# Binder changes against a sunflower reverse transcriptase zinc-binding domain-containing protein

The target is the reverse transcriptase zinc-binding domain-containing protein from Helianthus annuus.

Target sequence: MLNLEIESINGMSIGFSPIRRGVPFSDCLCSRCGMGAEDPDHIFIGCLWARSIWWSILVWMRISFPVDIVNINELMVYIHKQPGSSRWKRVVYTVALATIWRLWNARNEMIFNGRFIPVSSTVDLIKEDAFLWLNNRSNIKSLSWENWGMFDISCLM

Starting binder sequence: MKETKESSNKKIDSILEKIAKGEGDKKELFEALKKEAKELSKLYKDDKEKQLFIKLMVIVAALGIENKDDEDLVKAFVSKLKKKKEKYLKQ

Co-folded model of the target and the binder:
């Protein structure tokens, strides 16, 4: 079971509070929702925008969305613990990884290029990335795009 | 001796290569990665964007460590991670 404590993440947010001195950290707010501090847990699972993407992806894979999880390590543990064959788990891990990278990319597009990427577009890009990854790196019969859209991975099983 | 961003990045690359090859003890690899990631974050203390990416890198690499015996999956994870590291840390 993956049970990570990332001490460096916790250490980055401590040290001082300029709020006491009247200097705001408003530029640290989430670029997607504007409502929380921009740390890994918010960027990847706490933000309502990010939660919408995970909800869509997990439902598509027929995995229940864990409403009470707001920590990225706990989310990865939850995904890791889902019952399934080793090949099913390989697919789920690939999709989870693609989700993480696309959340990061979409956040960067907004921050550095001012480009908002909608939830539906991000979900499509995740599915495309995972599809290509699975077809390029596995010694398995080709997965059709039509079956992938329905999360029919019987050909990989 | 003064750590440089280049030296710290090379140490992380070495750990990622061991993960991709399925070599080494899982616990030792993870602890080494956390240590080197913490040092790299200090070298980027004025750059919150790179610090956030380093935290992401540790999360992704931990997935690779937990799946160390599935060589094809781990190689794919590490390859993707190294490309992203080059994009976001080396400019």
């Amino acid at each position: 079971m993956l049970n990570l404590e990332i001490e460096s993440i916790n250490g980055m947010s401590i040290g001082f509070s300029p709020i006491r001195r009247g200097v705001p950290f408003s530029d640290c707010l989430c670029s997607r929702c504007g409502m929380g501090a921009e740390d890994p847990d918010h960027i990847f699972i706490g933000c309502l925008w990010a939660r919408s993407i995970w909800w869509s992806i997990l439902v598509w894979m027929r995995i229940s969305f864990p409403v009470d999880i707001v920590n990225i390590n706990e989310l990865m543990v939850y995904i890791h613990k889902q019952p399934g064959s080793s090949r099913w788990k390989r697919v789920v891990y690939t999709v989870a990884l693609a989700t993480i990278w696309r959340l990061w990319n979409a956040r960067n597009e907004m921050i550095f290029n001012g480009r908002f990427i909608p939830v539906s577009s991000t979900v499509d890009l995740i599915k495309e990335d995972a599809f290509l990854w699975l077809n390029n790196r596995s010694n398995i019969k080709s997965l059709s795009w039509e079956n992938w859209g329905m999360f029919d991975i019987s050909c990989l099983m | 001796m003064k750590e440089t961003k280049e030296s710290s990045n090379k140490k992380i690359d070495s750990i990622l290569e061991k993960i991709a090859k399925g070599e080494g003890d899982k616990k030792e690899l993870f602890e080494a990665l956390k240590k080197e990631a913490k040092e790299l974050s200090k070298l980027y203390k004025d750059d919150k964007e790179k610090q956030l990416f380093i935290k992401l890198m540790v999360i992704v690499a931990a997935l690779g460590i937990e799946n160390k015996d599935d060589e094809d999956l781990v190689k794919a994870f590490v390859s993707k991670l190294k490309k992203k590291k080059e994009k976001y840390l080396k400019q």

All structures and binding effects described here are computed, not measured.

## 1. A76D and Y88S

Would A76D with Y88S make the starting binder better?

Probably not; predicted binding is worse. In the binder's fourth helix, Ala76 rests against target Trp133, while Tyr88 lies on target Trp104 and hydrogen-bonds to Asn108. The variant cannot be placed reliably on the target. A charge beside a tryptophan or the loss of the tyrosine ring could each be responsible. The starting binder remains the template, the design on which the next variant is built.

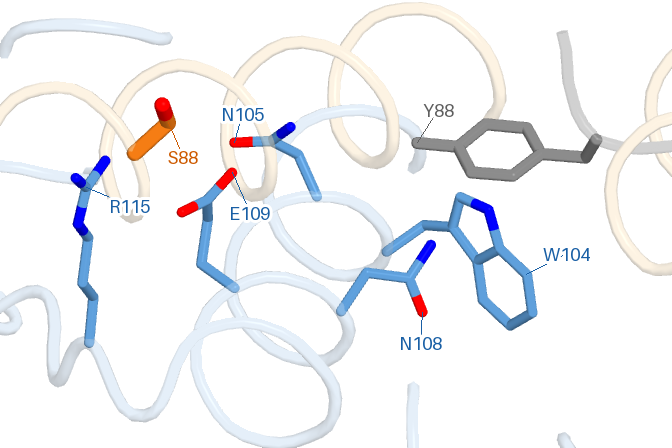
Y88S near target Trp104 and Asn108, with the variant laid onto the earlier pose, the old side chain gray, the new one orange and target residues blue. Throughout, dashed lines are the polar contacts of just the one model drawn; the discussion ignores those that don't recur across predictions.

## 2. K55F and K84E

Could you tell me whether K55F with K84E improves affinity for the target?

Yes, predicted affinity improves. In the binder's third helix, Lys55 touches only target Pro40, whereas Phe55 also reaches Phe16 and Ile72, a nonpolar group that plausibly suits a ring better than a charge. Binder Glu84 lies against target Trp101, as the lysine does. The pose shifts, and binder Lys48 gains a salt bridge to target Glu38. Both changes enter the template, though their separate effects are unknown.

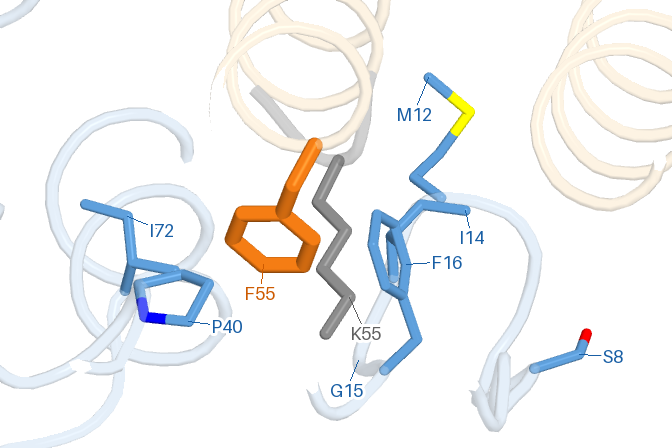
K55F with target Phe16, Pro40 and Ile72.

## 3. K38R and K48I

In which direction do K38R and K48I push binding?

Sharply downward, in the prediction. Binder Lys38 only grazes target Leu4, while binder Lys48 pairs with target Glu38, despite sitting near the positive Arg107. Isoleucine cannot keep that salt bridge, which may matter, but the variant has no dependable pose to inspect. The template stays as it is.

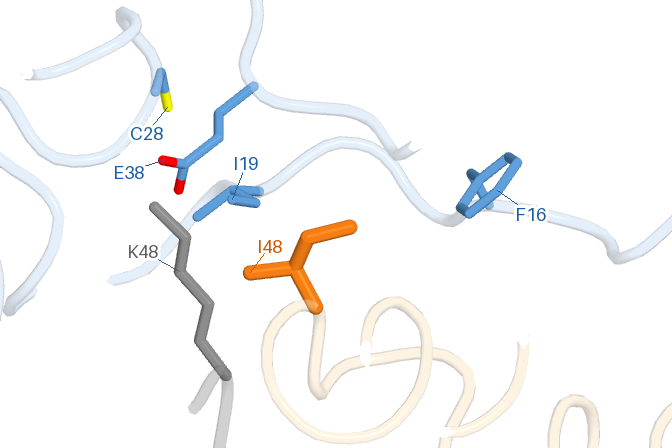
K48I with target Phe16, Ile19 and Glu38.

## 4. K48Y and E66N

Do K48Y and E66N make the binder–target association less stable?

No, the modelled association becomes more stable. Binder Tyr48 gives up the salt bridge to target Glu38 but settles against Pro18, Ile19 and Arg20, and no longer puts a positive charge near Arg107. Its broad ring may suit this target loop. Binder Asn66 meets target Tyr93, replacing the glutamate's contact with Met12 and hydrogen bond to His80. The pose shifts, bringing binder Phe30 and Ser41 against the target too. Both changes carry forward.

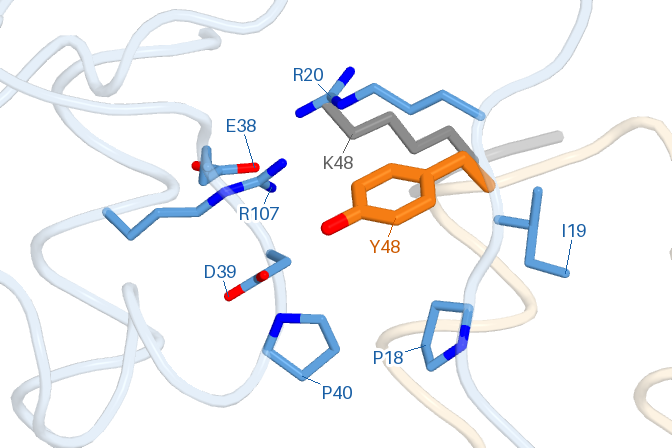
K48Y with target Pro18, Ile19, Arg20 and Glu38.

## 5. A37M and L63Y

Would A37M with L63Y make the binder better?

Probably not; it is predicted to be worse. Binder Ala37 brushes target Phe16, and Met37 finds no lasting partner. Binder Leu63 nestles among target Met76, Tyr93, Ala96 and Leu97; Tyr63 loses Ala96, suggesting that this nonpolar hollow poorly accommodates a larger, more polar side chain. Neither change is kept.

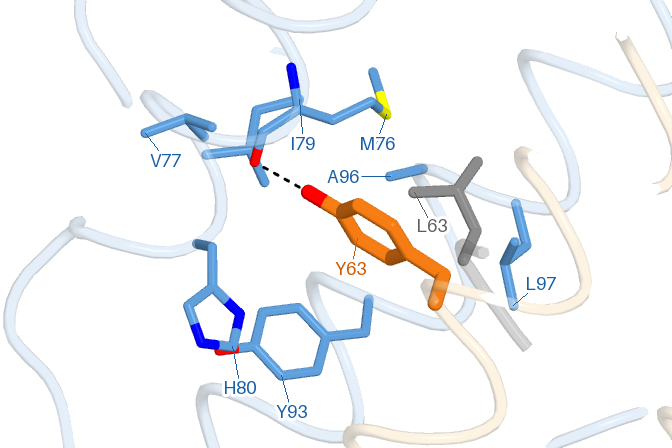
L63Y with target Met76, Tyr93, Ala96 and Leu97.

## 6. L52M and N67H

May I ask whether L52M with N67H improves affinity?

No, computed affinity drops steeply. Binder Met52 keeps the leucine's contacts with target Pro40 and Ile43 and adds Pro18 and Trp104. Binder His67 lies against target Tyr93, whereas Asn67 touches target Arg90. Binder Leu63 and Phe30 lose target Tyr93 and Ile9, respectively, but the contacts do not readily explain so large a drop. The template stands.

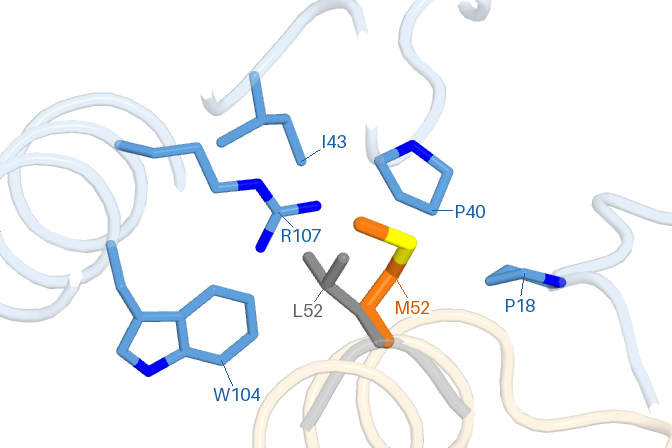
L52M with target Pro18, Pro40, Ile43 and Trp104.

## 7. F53M and I65L

Which way do F53M and I65L push binding?

Upward, as modelled. Binder Met53 touches target Trp104 just as Phe53 does, and binder Leu65 skims target Ile9, where Ile65 has no consistent partner. The benefit may be indirect: binder Lys34 gains a hydrogen bond to the backbone of target Ser13, and binder Leu52 and Phe55 reach target Trp104 and Phe44, respectively. Both changes join the template.

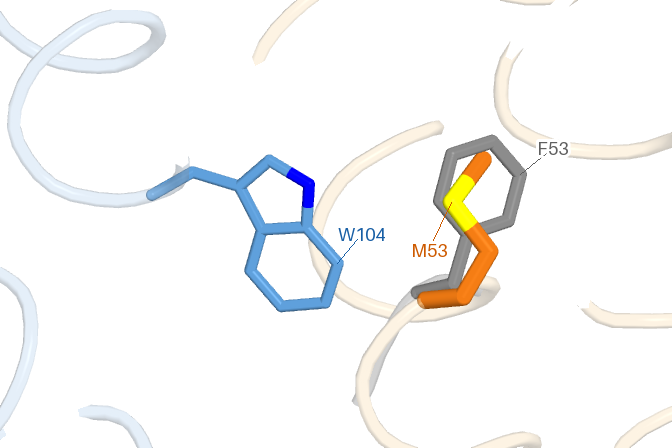
F53M with target Trp104.

## 8. Q51R and L56A

Do Q51R and L56A make the association less stable?

Yes, it is predicted to be far less stable, and no trustworthy pose emerges. In the template, Gln51 touches target Pro18 and hydrogen-bonds to the Ile19 backbone, while binder Leu56 sits among target Phe44, Trp101 and Trp104. Alanine would probably leave a gap between those rings, although this variant cannot separate the two changes. Both are dropped.

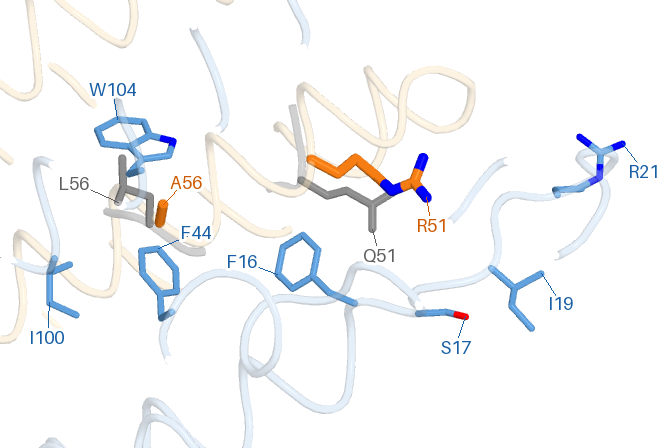
L56A and Q51R with target Ile19, Phe44 and Trp104.

## 9. N66E and K80F

Would N66E with K80F make a better binder?

Probably not; it looks far worse in the prediction. Binder Asn66 rests on target Tyr93, and binder Lys80 lies against target Trp101 and Trp133. The variant's placement is too uncertain to show new contacts. Perhaps a rigid ring fits between the tryptophans less well than lysine's flexible chain, though the restored charge at binder position 66 could also contribute. The template is unchanged.

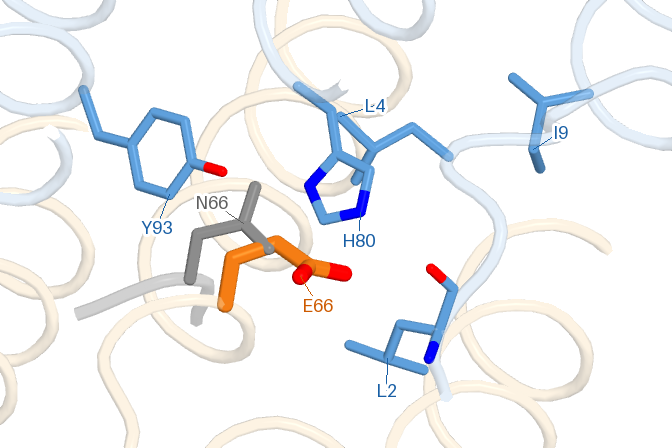
N66E with target His80 and Tyr93.

## 10. Q51R and M53F

Could you say whether Q51R with M53F improves affinity?

No, predicted affinity drops. Binder Arg51 only brushes target Phe16 and Arg20, losing the glutamine's contact with Pro18 and hydrogen bond to the Ile19 backbone. Binder Phe53 touches target Trp104 like the methionine, but binder Glu84 loses a hydrogen bond to that tryptophan. These missing bonds may account for the decline. The variant is set aside.

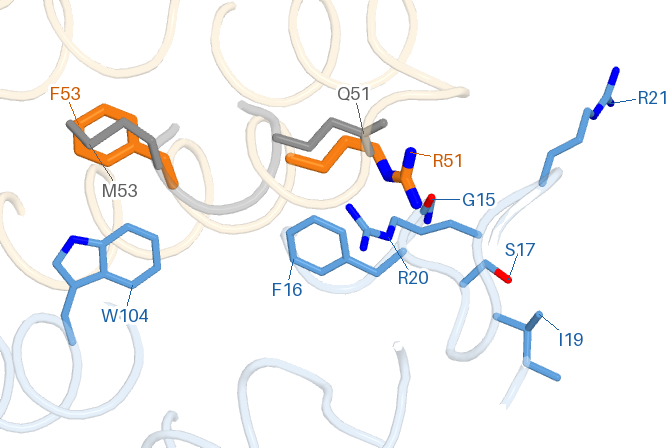
Q51R and M53F with target Phe16, Ile19, Arg20 and Trp104.

## 11. K27E, Q51R and V60S

In which direction do K27E, Q51R and V60S push binding?

Predicted binding goes up. Binder Ser60 trades the valine's contact with target Leu97 for a hydrogen bond to Trp101. This time binder Arg51 keeps the bond to the target's Ile19 backbone, though it leaves Pro18. Binder Glu27 just reaches target Asn10, where the lysine has no regular partner. Farther away, binder Asp72 bonds to the backbone of target Ser138, and binder Leu73 meets target Arg90 and Arg137. No single change can take the credit, and all three enter the template.

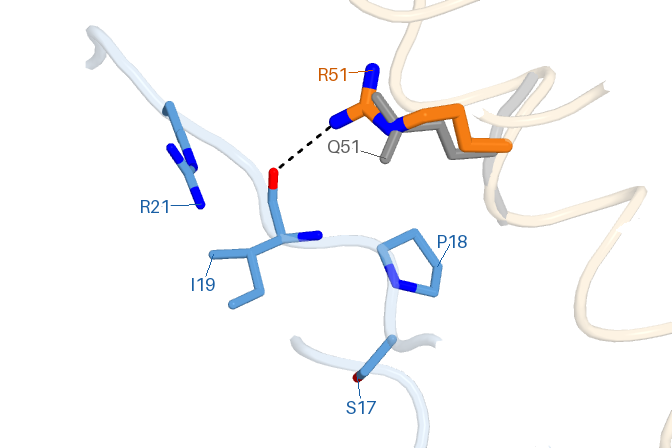
Q51R with target Pro18, Ile19 and Arg21.

## 12. E27M and E84F

Do E27M and E84F destabilize the association?

Yes, the modelled association is much less stable. Binder Met27 touches target Leu2 instead of grazing Asn10. Binder Phe84 still lies against target Trp101 and Trp104 but cannot make the glutamate's hydrogen bond to Trp104. Binder Asn67 and Asp69 also lose their polar links around target Arg90, so the cost may be spread across the interface. Neither change is retained.

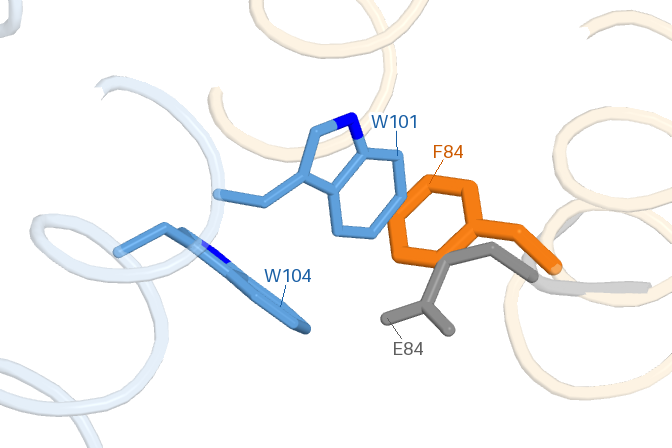
E84F with target Trp101 and Trp104, the old binder laid onto the new pose.

## 13. K34M, F55Y and S60T

Would K34M, F55Y and S60T make the binder better?

Probably not; computed binding is weaker. Binder Met34 touches target Met12 in place of the lysine's bond to the Ser13 backbone. As the pose shifts, binder Tyr55 keeps target Phe16, Pro40 and Ile72 but loses Ile14, Pro18 and Phe44, perhaps because its hydroxyl is ill suited to that greasy pocket. Binder Thr60 preserves the serine's bond to target Trp101. The template stays.

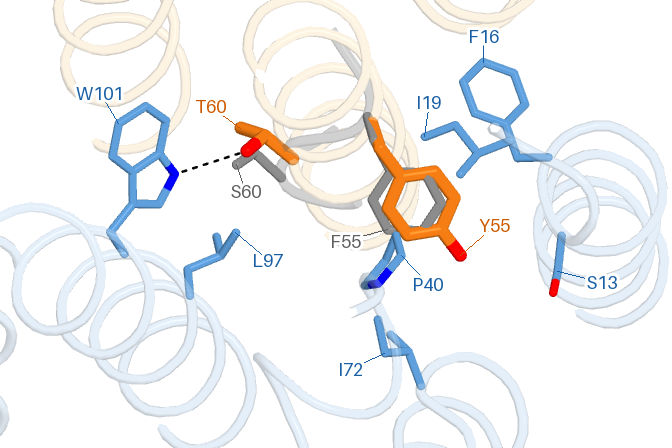
F55Y and S60T with target Phe16, Pro40, Ile72 and Trp101.

## 14. L73Q and E84R

Would you tell me whether L73Q with E84R improves affinity?

No, predicted affinity falls sharply, and the binder adopts a different pose. Binder Leu73 fits among target Arg90, Trp133, Leu134 and Arg137, whereas Gln73 holds on to nothing consistently. Binder position 84 leaves target Trp101 and Trp104, its arginine forming a salt bridge with Asp41 and a hydrogen bond with Asn73. These links apparently cannot replace the lost packing. Both changes are discarded.

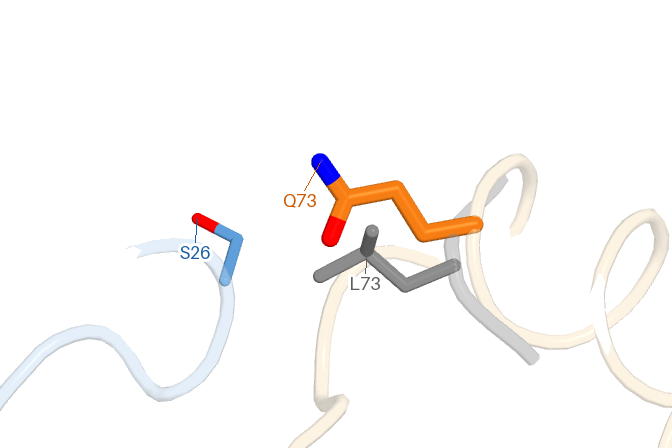
L73Q with target Ser26, the old binder laid onto the new pose.

## 15. Y48K and F55K

Which way do Y48K and F55K move binding?

Downward, as computed. In a shifted pose, binder Lys48 regains its salt bridge with target Glu38 but lacks the tyrosine's contacts with Pro18, Ile19 and Arg20. Binder Lys55 retains only target Pro40 from the pocket that the phenylalanine fills. Together, the rings seem worth more than the salt bridge, and the template keeps them.

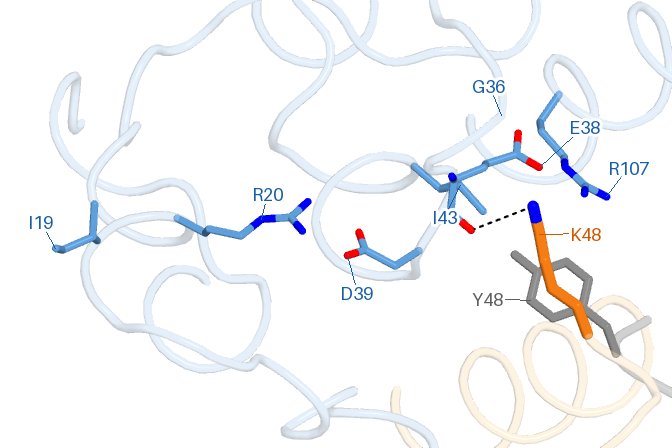
Y48K with target Ile19, Arg20, Glu38 and Arg107.

## 16. R51Q and K80R

Do R51Q and K80R make the association less stable?

Yes, predicted stability is far lower. Binder Gln51 loses the arginine's bond to the target's Ile19 backbone and merely skims Phe16 and Pro18. Binder Arg80 keeps target Trp133 but leaves Trp101, gaining a salt bridge with Asp129 while approaching the positive Arg102. Repulsion and lost contacts may outweigh the new pairing. Neither change carries forward.

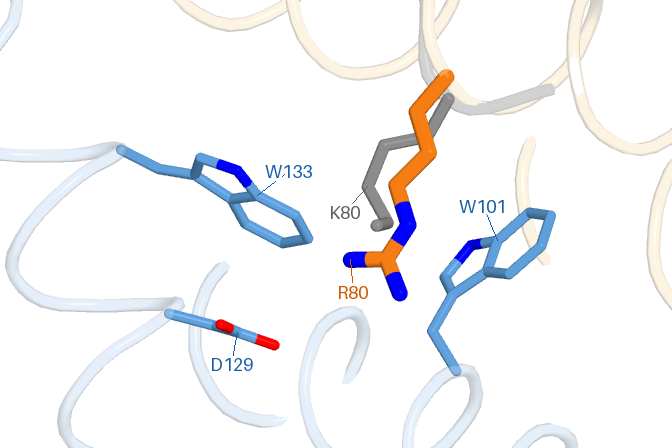
K80R with target Trp101, Asp129 and Trp133.

## 17. R51F, L63Y and D69Q

Would R51F, L63Y and D69Q make the binder better?

Probably not; the prediction is far worse, with no reliable pose. In the template, Arg51 bonds to the target's Ile19 backbone, binder Leu63 sits against target Met76, Ala96 and Leu97, and binder Asp69 forms a salt bridge with target Arg90. The changes plausibly remove both polar links and crowd the leucine's hollow. The template is retained.

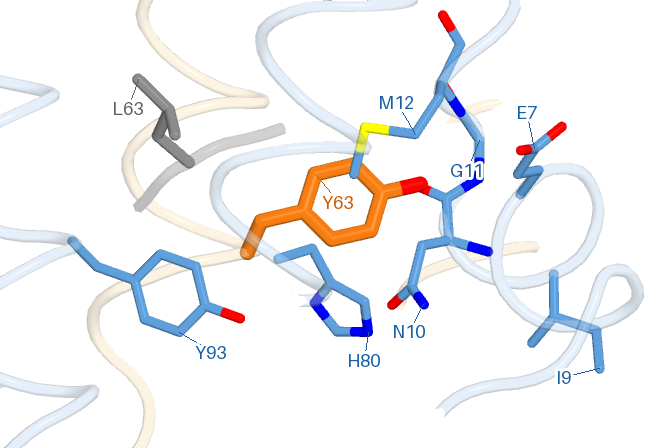
L63Y with target Met12, His80 and Tyr93, the variant laid onto the earlier pose.

## The resulting design and what the predictions favor

Variant 11 is the best overall, and is predicted to bind far better than the starting binder, with a confidently modelled interface. It carries K27E, K48Y, Q51R, F53M, K55F, V60S, I65L, E66N and K84E.

Final binder sequence: MKETKESSNKKIDSILEKIAKGEGDKEELFEALKKEAKELSKLYKDDYEKRLMIFLMVISAALGLNNKDDEDLVKAFVSKLKKEKEKYLKQ

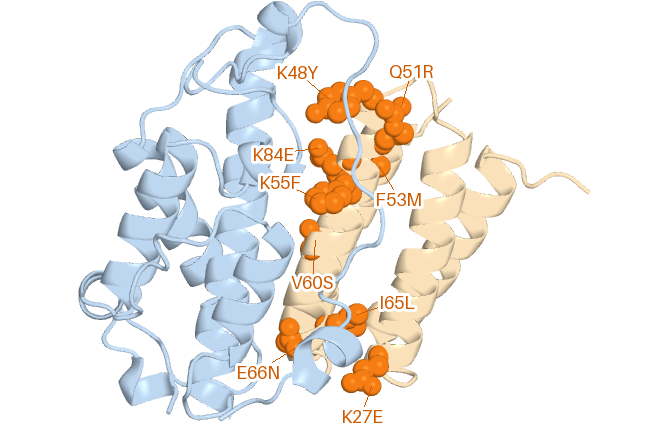
The whole final complex, with the target pale blue, the binder pale orange and side chains that differ from the start as orange spheres.

Every variant combines changes, so preferences at single positions are inferences. The predictions favor a largely nonpolar face on the binder's third helix: phenylalanine at 55 in the pocket around target Phe16, Pro40 and Ile72, leucine at 52 and 56 and methionine at 53 around target Trp104, and leucine at 63 beside target Met76 and Ala96. Binder Tyr48 covers the target loop from Pro18 to Arg20. On the fourth helix, they favor leucine at 73, lysine at 80 and tyrosine at 88 against the target's tryptophans.

Around this core, they favor well-placed polar groups: a small hydroxyl side chain at binder position 60 for target Trp101, glutamate at 84 for target Trp104, hydrogen-bond donors at 34 and 51 for the target backbone, and asparagine at 67 and aspartate at 69 for target Arg90.

They disfavor variants that put tyrosine at binder position 55 or 63, shrink Leu56, make Leu73 polar, return 48 and 55 to lysine, or place phenylalanine or arginine at 80 or 84.